The surface covered by this antibody Fv is a patch of loops and strands on the small subunit of nitrite reductase from Sphingobacterium, where acidic side chains lie alongside amides and a tryptophan. All structures here, and the direction of every change in binding, come from computation and have not been checked by measurement.

Target sequence: MLQWYQVDKTSSYQINQIYEVKAGNHRICIVHDDSGWRAFSRKCPHAGASFVTGWCEGEDLVCSYHRHRFNLNTGKGCSVQGNFIKIYPTRVEDSVLFVGIETSRSFFTQLFK

Starting design: VH: QVHLQQSGAELMKPGASVKISCKATGYNVILFKMEWVKQRPGHGLEWLGEIFAKAGTIHYNEKFKGKATFTTDTSSNTAYMQLSSLTSEDSAVYYCSRQIWHSPMAYWGQGTSVTVSS VL: DIVMTQATPSIPVTPGESVSISCRSNKSLLDSYGNNKLYWFLQRPGQSPRLLIFRASNRASGVPDRFSGSGSGTAFTLRISRVEAADVGIYFCLQSLELPYTFGAGTKLELK

Here is the predicted structure of the unmutated complex.
């Protein structure tokens, strides 16, 4: 089930700067680029570096450690990497950023079995 | 609002150097690539290279390596291009341009005319 | 380097006509995400270039719908329906698939 979490006012964030933020109990990364708001998993899957030290090049997120690249629309690493990151949906309401995160249906289902 | 303001026209002698500025407003210059482009009358547009200060990368078109040098100054939010050892071949209009996520060169400075006397 | 060819250097037009401008590359401009890294610019007399079309077929913000882009891979077309006097200038294609980025030589659109 998709749950929407408030992050902060959109005015808190510079365009194209990556930030580490909380959405509920989740620590994630966000960036506001010219296309809108992007939200994604905090750590690079290769070596675990936070994406907060990385940058965007067009549609690509680049990790500062070893320069691994991920598509910000799909989360897919470039073909030689064979890895991926999570991409979370975003929306803005009244100049406040929200991020959608799937809550575990399997946890809820286990509680009621 | 994003704006790129370039320095004024330059009349230069052969062998001199010139430094062209590109002041960015409406965004932080280090967070986007800055492209540099040359336009000579009748010769179209040539890409000189790009600088991305956040990434610590500079790419020069090999044709202009050693001719052009790119820098940024974070405190003034300004990108610079220096042209060295000027010849008549360097007489042109020079543009800075900023990318956006779907396009290189979406925002353009007004151009800086450099004229190298013969 | 990728060579961009605009075979027609100049096209005379009468206002109200439709016109097509072609651009070809010597290498496919499709990237690994399926995007054509091909862009169209207009440079009006005395002005900086202005982005018209991105990724071969998408109009940039504020560009009238009488401008359209088509094509894929190595052959691309910019179509301008109902040409107006304000459309006079030089139209350039650009590839951004590989460094160095390269432009076509331009196609000048002239009244009459």
């Amino acid at each position: 089930m998709l749950q929407w979490y408030q992050v902060d006012k959109t005015s808190s964030y510079q365009i194209n700067q990556i930030y580490e933020v909380k959405a509920g109990n989740h620590r994630i990364c966000i960036v506001h680029d010219d296309s809108g708001w992007r939200a994604f998993s905090r750590k690079c899957p290769h070596a675990g570096a936070s994406f907060v030290t990385g940058w965007c090049e067009g549609e690509d997120l680049v990790c500062s450690y070893h320069r691994h690249r991920f598509n910000l629309n799909t989360g897919k690493g470039c073909s030689v990497q064979g890895n991926f990151i999570k991409i979370y949906p975003t929306r803005v309401e009244d100049s406040v950023l929200f991020v959608g995160i799937e809550t575990s249906r399997s946890f809820f289902t286990q509680l009621f079995k | 609002q994003v704006h790129l303001q370039q320095s004024g026209a330059e009349l230069m002698k052969p062998g001199a150097s010139v430094k062209i500025s590109c002041k960015a407003t409406g965004y932080n210059v280090i967070l986007f690539k800055m492209e540099w482009v040359k336009q000579r009358p009748g010769h179209g547009l040539e890409w000189l290279g790009e600088i991305f200060a956040k990434a610590g990368t500079i790419h020069y078109n090999e044709k202009f390596k050693g001719k052009a040098t790119f820098t940024t100054d974070t405190s003034s939010n300004t990108a610079y291009m220096q042209l060295s050892s000027l010849t008549s071949e360097d007489s042109a209009v020079y543009y800075c341009s900023r990318q956006i996520w779907h396009s290189p060169m979406a925002y353009w400075g007004q151009g800086t005319s450099v004229t190298v006397s013969s | 380097d990728i060579v961009m060819t605009q075979a027609t250097p100049s096209i005379p037009v009468t206002p109200g006509e439709s016109v097509s401008i072609s651009c070809r590359s010597n290498k496919s401009l499709l990237d690994s995400y399926g995007n054509n890294k091909l862009y169209w610019f207009l440079q009006r007399p005395g002005q900086s270039p202005r982005l018209l079309i991105f990724r071969a077929s998408n109009r940039a913000s504020g560009v009238p719908d009488r401008f359209s882009g088509s094509g894929s891979g190595t052959a691309f077309t910019l179509r301008i329906s109902r040409v107006e006097a304000a459309d006079v200038g030089i139209y350039f294609c650009l590839q951004s698939l590989e460094l160095p980025y390269t432009f076509g030589a331009g196609t000048k659109l002239e009244l009459k």

Residues are numbered sequentially along each chain, not by an antibody scheme. Binder residues are marked heavy or light.

At the start, heavy Leu31 and Phe32 in CDR-H1 lie against the target around Asn16, and heavy Phe52, Lys54 and Ala55 in CDR-H2 cover target Trp55. CDR-H3 meets target Asp34, while the light chain reaches target Glu59 and Asp60.

## Variant 1: light 33

Taken on its own, phenylalanine in place of light Tyr33 is predicted to be binding-neutral. In CDR-L1, the tyrosine hydrogen-bonds to target Asp60 and rests against Asp60 and Asn71. Without the hydroxyl, the ring leaves Asp60 and lies against target Asn71 and Cys78, while heavy Trp101 gains a hydrogen bond to target Ser35. Either the original bond is worth little or the new contacts offset its loss. The starting design remains the best design so far.

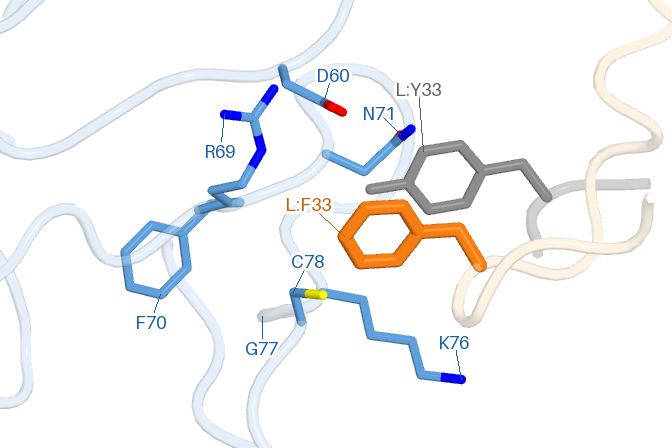
Phenylalanine in place of light Tyr33 near target Asp60, Asn71 and Cys78, with the old side chain gray, the new one orange and target residues blue. The close-ups each come from a single predicted structure, whose polar contacts are dashed; the discussion ignores those that don't recur across predictions.

## Variant 2: heavy 55

With tyrosine in place of heavy Ala55, this binder is predicted to grip the target far worse. The alanine sits against target Trp55, whereas the variant cannot be placed reliably on the target at all. A plausible inference is that a spot suited to a methyl group has no room for a phenol ring. Alanine stays.

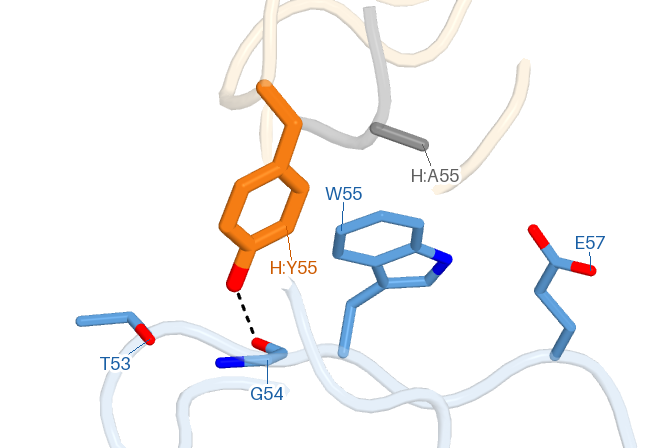
Tyrosine in place of heavy Ala55, beside target Trp55 and Glu57.

## Variant 3: heavy 102 and light 55

Valine in place of heavy His102, with lysine in place of light Arg55, seems to enhance predicted affinity. In CDR-H3, the histidine has no lasting contact, and the valine just brushes target Ser35 and Glu59. In CDR-L2, lysine preserves the arginine's salt bridge to target Glu59 with less packing.

Elsewhere, light Asn35 loses its hydrogen bond to that glutamate, but heavy Trp101 gains one to target Asn16 and settles against target Val31 and His32. The benefit may come from this better seating of the tryptophan, though neither edit can be credited separately. Both are carried forward in the new best design so far.

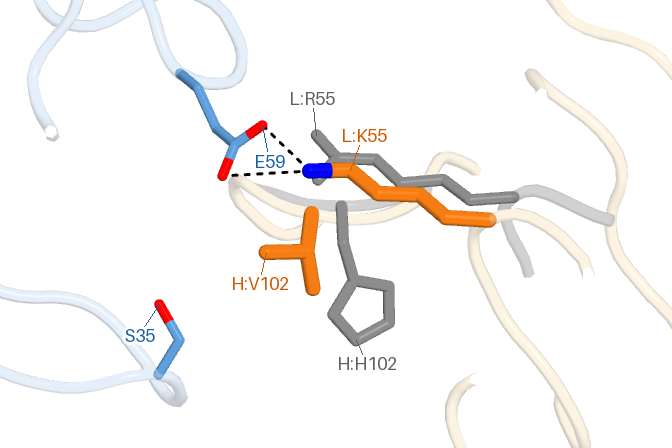
Lysine in place of light Arg55 and valine in place of heavy His102, with target Ser35 and Glu59.

## Variant 4: heavy 54 and light 35

Taken together, histidine in place of heavy Lys54 and histidine in place of light Asn35 appear to strongly disfavor binding in the model. Each histidine does much what its predecessor does, lying against target Trp55 at heavy 54 and grazing target Glu59 at light 35. Heavy Leu31 loses packing with target Asn16, and heavy Asn28 gains a hydrogen bond to target Gln14.

These small shifts do not explain so large a drop, although giving up a positive charge near an acidic surface could contribute. Neither edit is kept.

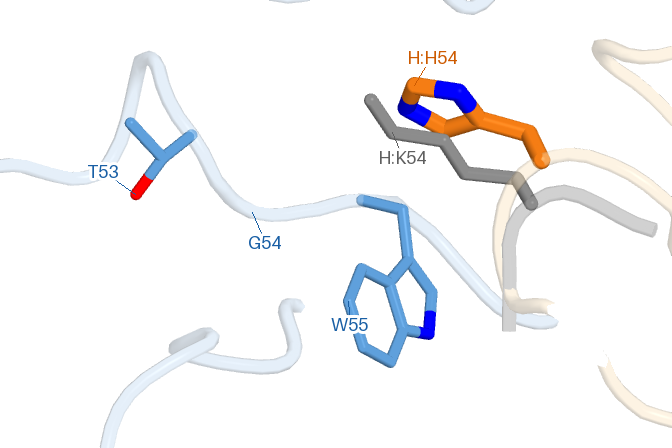
Histidine in place of heavy Lys54, next to target Thr53, Gly54 and Trp55.

## Variant 5: heavy 32 and 99

With asparagine in place of heavy Phe32 and tyrosine in place of heavy Gln99, the binder is expected to hold the target much less well. The phenylalanine's packing against target Ile15, Asn16 and Asp33 gives way to a hydrogen bond to Asn16. The tyrosine, in CDR-H3, only skims target Glu57 and Gly58, adding little to the glutamine's faint contact.

Heavy Leu31 and Trp101 lose their hydrogen bonds to target Asn16, and the tryptophan leaves target Val31 while picking up Glu59. Either edit could be unsettling the loops, and both are dropped.

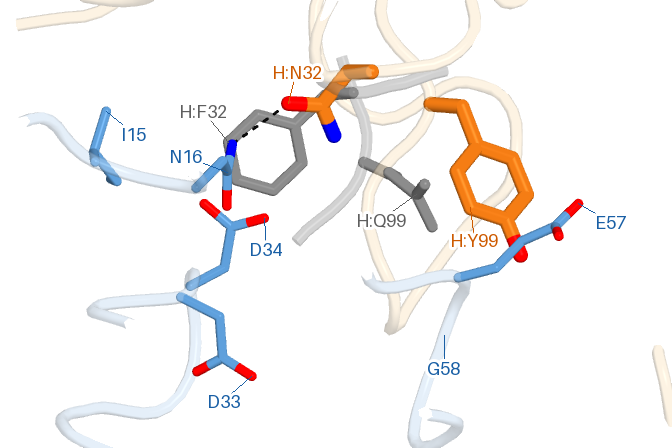
Asparagine in place of heavy Phe32 and tyrosine in place of heavy Gln99, with target Ile15, Asn16, Glu57 and Gly58.

## Variant 6: heavy 26 and 31

Tyrosine in place of heavy Gly26, with aspartate in place of heavy Leu31, seems to diminish computed affinity. The glycine grazes target Ile15, but the tyrosine finds no stable partner. The leucine lies against target Asn16 and Gln17 and makes a backbone hydrogen bond to Asn16, whereas the aspartate only brushes target Asn16 and Cys56. Heavy Trp101 also loses target Leu72.

Trading a nonpolar contact for a negative charge probably suits this acidic patch poorly, though the tyrosine may share the blame. The best design so far is unchanged.

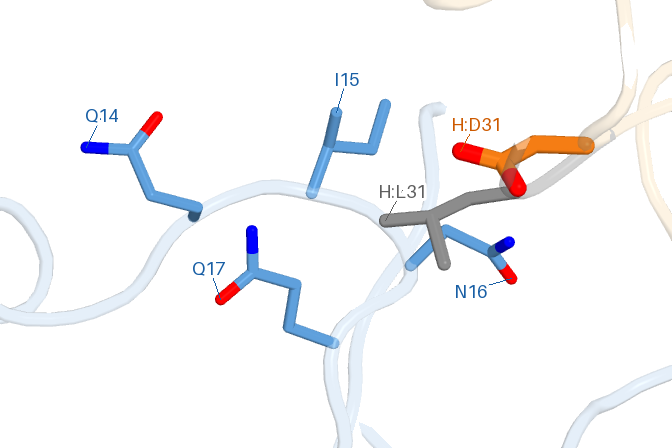
Aspartate in place of heavy Leu31, near target Asn16 and Gln17.

## Variant 7: heavy 32 and light 33

Taken as a pair, glutamine in place of heavy Phe32 and arginine in place of light Tyr33 are predicted to favor binding. The tyrosine by now only grazes target Asp60 and Asn71. Arginine, long and positively charged, forms a salt bridge with Asp60 and lies along Asn71.

The glutamine gives up the phenylalanine's packing and merely brushes target Asn16. Heavy Arg98 now hydrogen-bonds to that asparagine as heavy Leu31 and Trp101 stop doing so. Heavy Phe52 gains target Cys56, and heavy Trp101 leaves target Leu72. The new charge pair and the changed partner for target Asn16 could each help. Both edits join the best design so far.

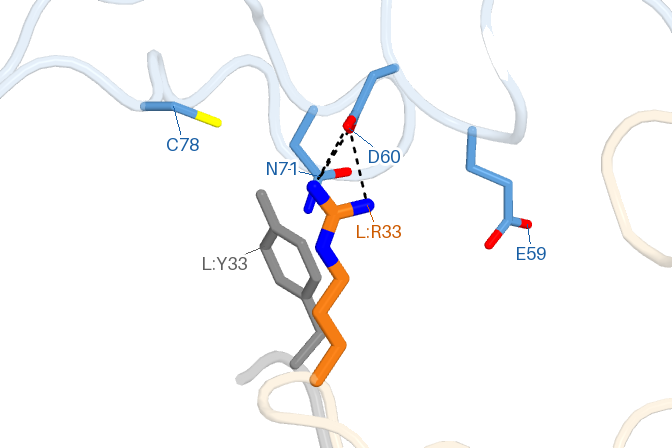
Arginine in place of light Tyr33, with target Glu59, Asp60 and Asn71.

## Variant 8: heavy 28 and light 33

With proline in place of heavy Asn28 and histidine in place of light Arg33, the modelled grip on the target weakens. Proline touches target Gln14, where the asparagine has no regular contact, and heavy Trp101 gains target Ser35. The histidine, however, loses the salt bridge to target Asp60 and scarcely reaches Asn71.

Histidine is shorter than arginine and mostly uncharged, so the lost bridge is a likely cause, although proline may also constrain CDR-H1. Both edits are discarded.

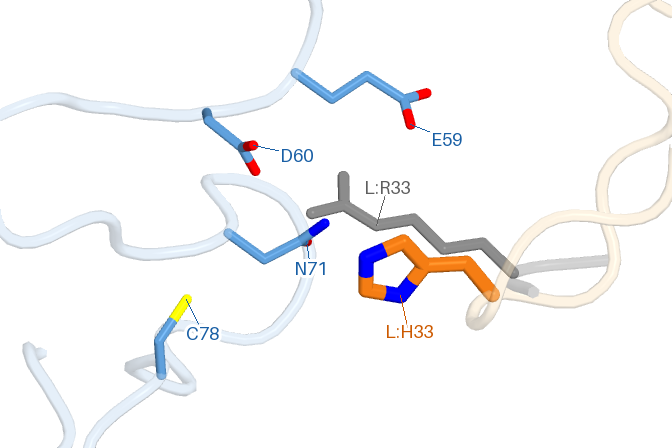
Histidine in place of light Arg33, near target Asp60 and Asn71.

## Variant 9: heavy 100

Threonine in place of heavy Ile100 seems to raise predicted affinity. The isoleucine only skims target Asp33 and Asp34, while threonine fits against Asp34. Its CDR-H3 neighbors respond: heavy Arg98 gains a salt bridge to target Asp33, heavy Trp101 regains target Leu72, and heavy Val102 shifts from target Ser35 to Glu59.

Threonine keeps the branched shape but is smaller and polar, which probably lets the loop settle more comfortably beside the aspartates. This variant becomes the best design so far.

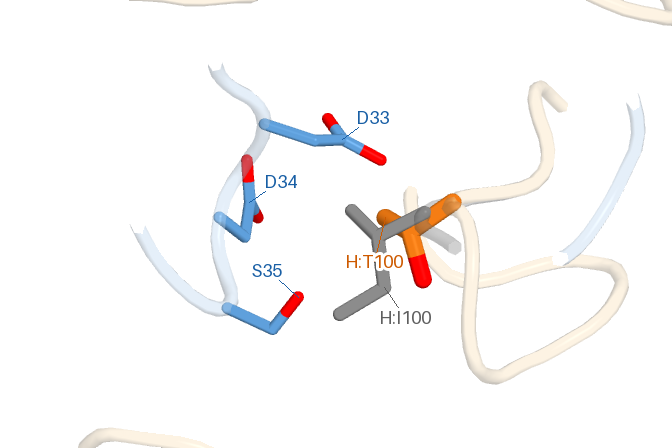
Threonine in place of heavy Ile100, beside target Asp33, Asp34 and Ser35.

## Variant 10: heavy 27 and 102

Taken together, serine in place of heavy Tyr27 and leucine in place of heavy Val102 appear to disfavor predicted binding severely. Beforehand, the tyrosine grazes target Ile15 and Asn16, and the valine rests against target Glu59. The variant yields no trustworthy bound arrangement, so its contacts cannot be read.

Removing the ring might deprive CDR-H1 of internal support, or the longer leucine might fit poorly in CDR-H3. Neither edit is retained.

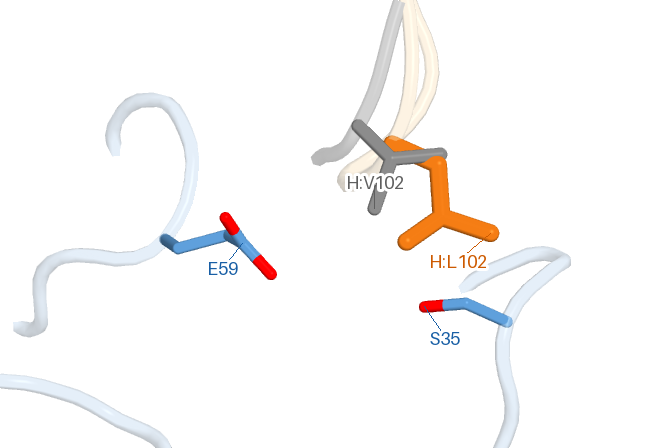
Leucine in place of heavy Val102 near target Ser35 and Glu59, with the variant laid onto the earlier design's pose.

## Variant 11: heavy 52 and light 35

With leucine in place of heavy Phe52 and arginine in place of light Asn35, the binder is computed to grip the target worse. The phenylalanine spans target Trp55 and Glu57, but leucine reaches only Glu57. The arginine turns a faint contact with target Glu59 into a salt bridge, yet heavy Lys33 loses its bridge and packing with target Glu57, and heavy Arg98 loses its bridge to target Asp33.

A new charge pair, it seems, need not repay the loss of aromatic packing and established bridges. Both edits are set aside.

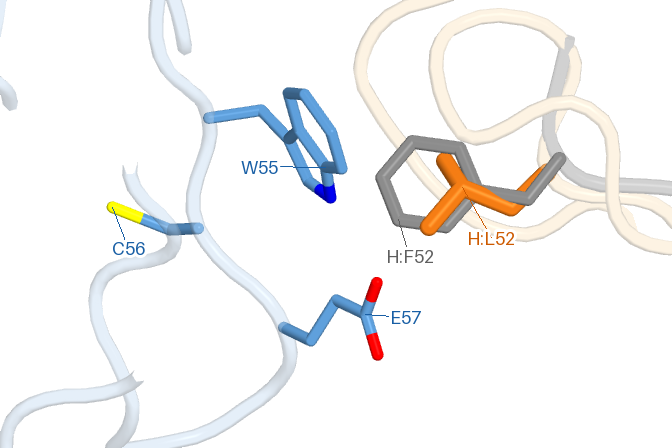
Leucine in place of heavy Phe52, with target Trp55, Cys56 and Glu57.

## Variant 12: heavy 26 and 98

Tyrosine in place of heavy Gly26, with glutamine in place of heavy Arg98, seems to lower modelled affinity. The tyrosine only brushes target Ile15, as the glycine does. The shorter, neutral glutamine keeps neither the arginine's hydrogen bond to target Asn16 nor its salt bridge to Asp33.

Heavy Lys33 also comes away from target Glu57, and heavy Thr100 from target Asp34. The contacts point toward the missing arginine, though the edits are not separated here. The best design so far stands.

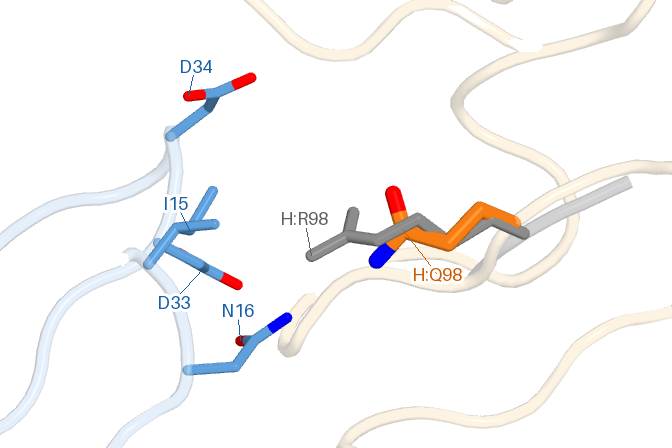
Glutamine in place of heavy Arg98, near target Asn16, Asp33 and Asp34.

## Variant 13: heavy 32

Taken on its own, phenylalanine in place of heavy Gln32, a return to the starting residue, is predicted to strongly disfavor binding. The glutamine makes only glancing contact with target Asn16, Asp33 and Cys56. The ring restores packing with target Ile15 and Asn16, but heavy Arg98 loses its bonds to target Asn16 and Asp33, and heavy Val102 leaves target Glu59.

This isolates the value of glutamine in the current design, where it probably leaves the arginine access to its partners. Being small and polar is no guarantee, since asparagine here belongs to the much poorer fifth variant. Glutamine stays.

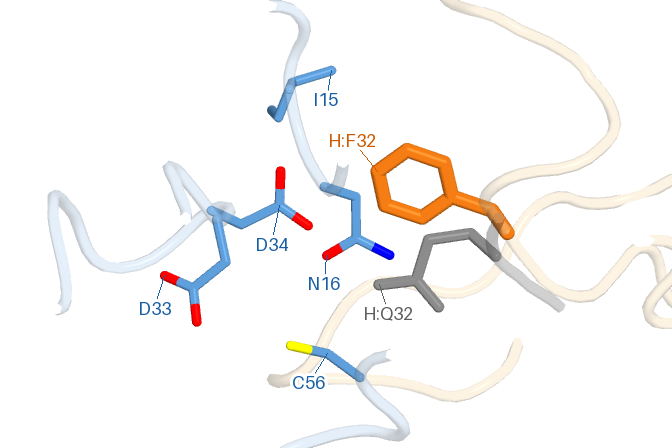
Phenylalanine in place of heavy Gln32, with target Ile15, Asn16 and Asp33.

## Variant 14: heavy 98

With tyrosine in place of heavy Arg98, the binder is expected to grip the target less well. Tyrosine still hydrogen-bonds to target Asn16 but cannot form the salt bridge to Asp33. As with glutamine at this position, heavy Lys33 loses target Glu57 and heavy Thr100 loses target Asp34, while heavy Val102 now gains target Ser35.

The hydrogen bond alone appears insufficient, which suggests that the arginine's charge matters and helps hold neighboring contacts in place. Arginine is retained.

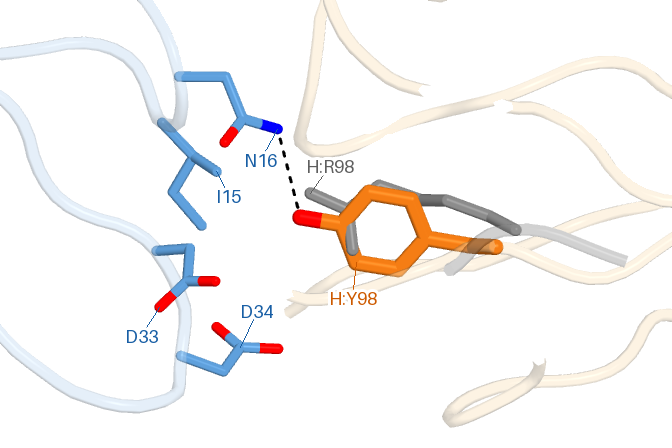
Tyrosine in place of heavy Arg98, near target Asn16, Asp33 and Asp34.

## The final design

The best design overall is variant 9, which carries heavy Gln32, Thr100 and Val102 with light Arg33 and Lys55. It is predicted to bind far better than the starting design, and its interface is modelled with confidence.

Final design: VH: QVHLQQSGAELMKPGASVKISCKATGYNVILQKMEWVKQRPGHGLEWLGEIFAKAGTIHYNEKFKGKATFTTDTSSNTAYMQLSSLTSEDSAVYYCSRQTWVSPMAYWGQGTSVTVSS VL: DIVMTQATPSIPVTPGESVSISCRSNKSLLDSRGNNKLYWFLQRPGQSPRLLIFKASNRASGVPDRFSGSGSGTAFTLRISRVEAADVGIYFCLQSLELPYTFGAGTKLELK

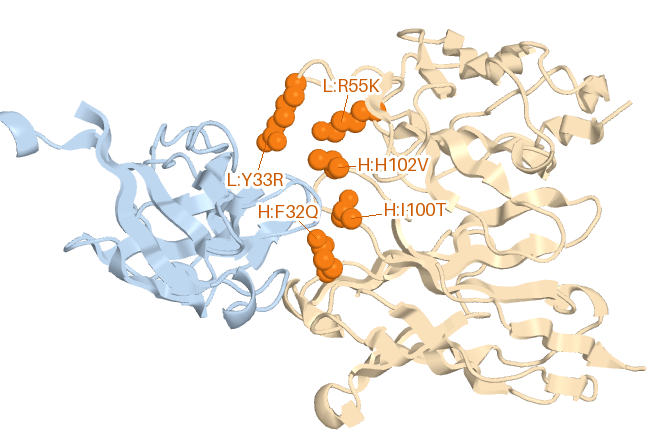
The whole final complex, with the target pale blue, the binder pale orange and the side chains that differ from the start as orange spheres.

## What this target wants

The predictions favor positive side chains placed to meet the target's acids: heavy Arg98 at Asp33, heavy Lys33 at Glu57, light Lys55 at Glu59 and light Arg33 at Asp60. Heavy Arg98 has the most direct support, and it appears to work best with glutamine at heavy 32 and small, polar threonine at heavy 100.

Packing completes the modelled interface. Heavy Trp101 nestles among target Val31, His32, Arg38 and Leu72, compact heavy Val102 meets target Glu59, and heavy Tyr107 hydrogen-bonds to target Asp34. Target Trp55 is covered by aromatic heavy Phe52, long heavy Lys54 and small heavy Ala55, while nonpolar heavy Leu31 lies against target Asn16 and Gln17.

The predictions argue against a bulky ring at heavy 55, a neutral replacement for heavy Arg98, and phenylalanine at heavy 32 in the final setting. Less certainly, because these edits come in pairs, they also discourage aspartate at heavy 31, leucine at heavy 52 or 102, and histidine at heavy 54 or light 33. Above all, they favor edits that let the established charge pairs hold, even at the cost of some local packing.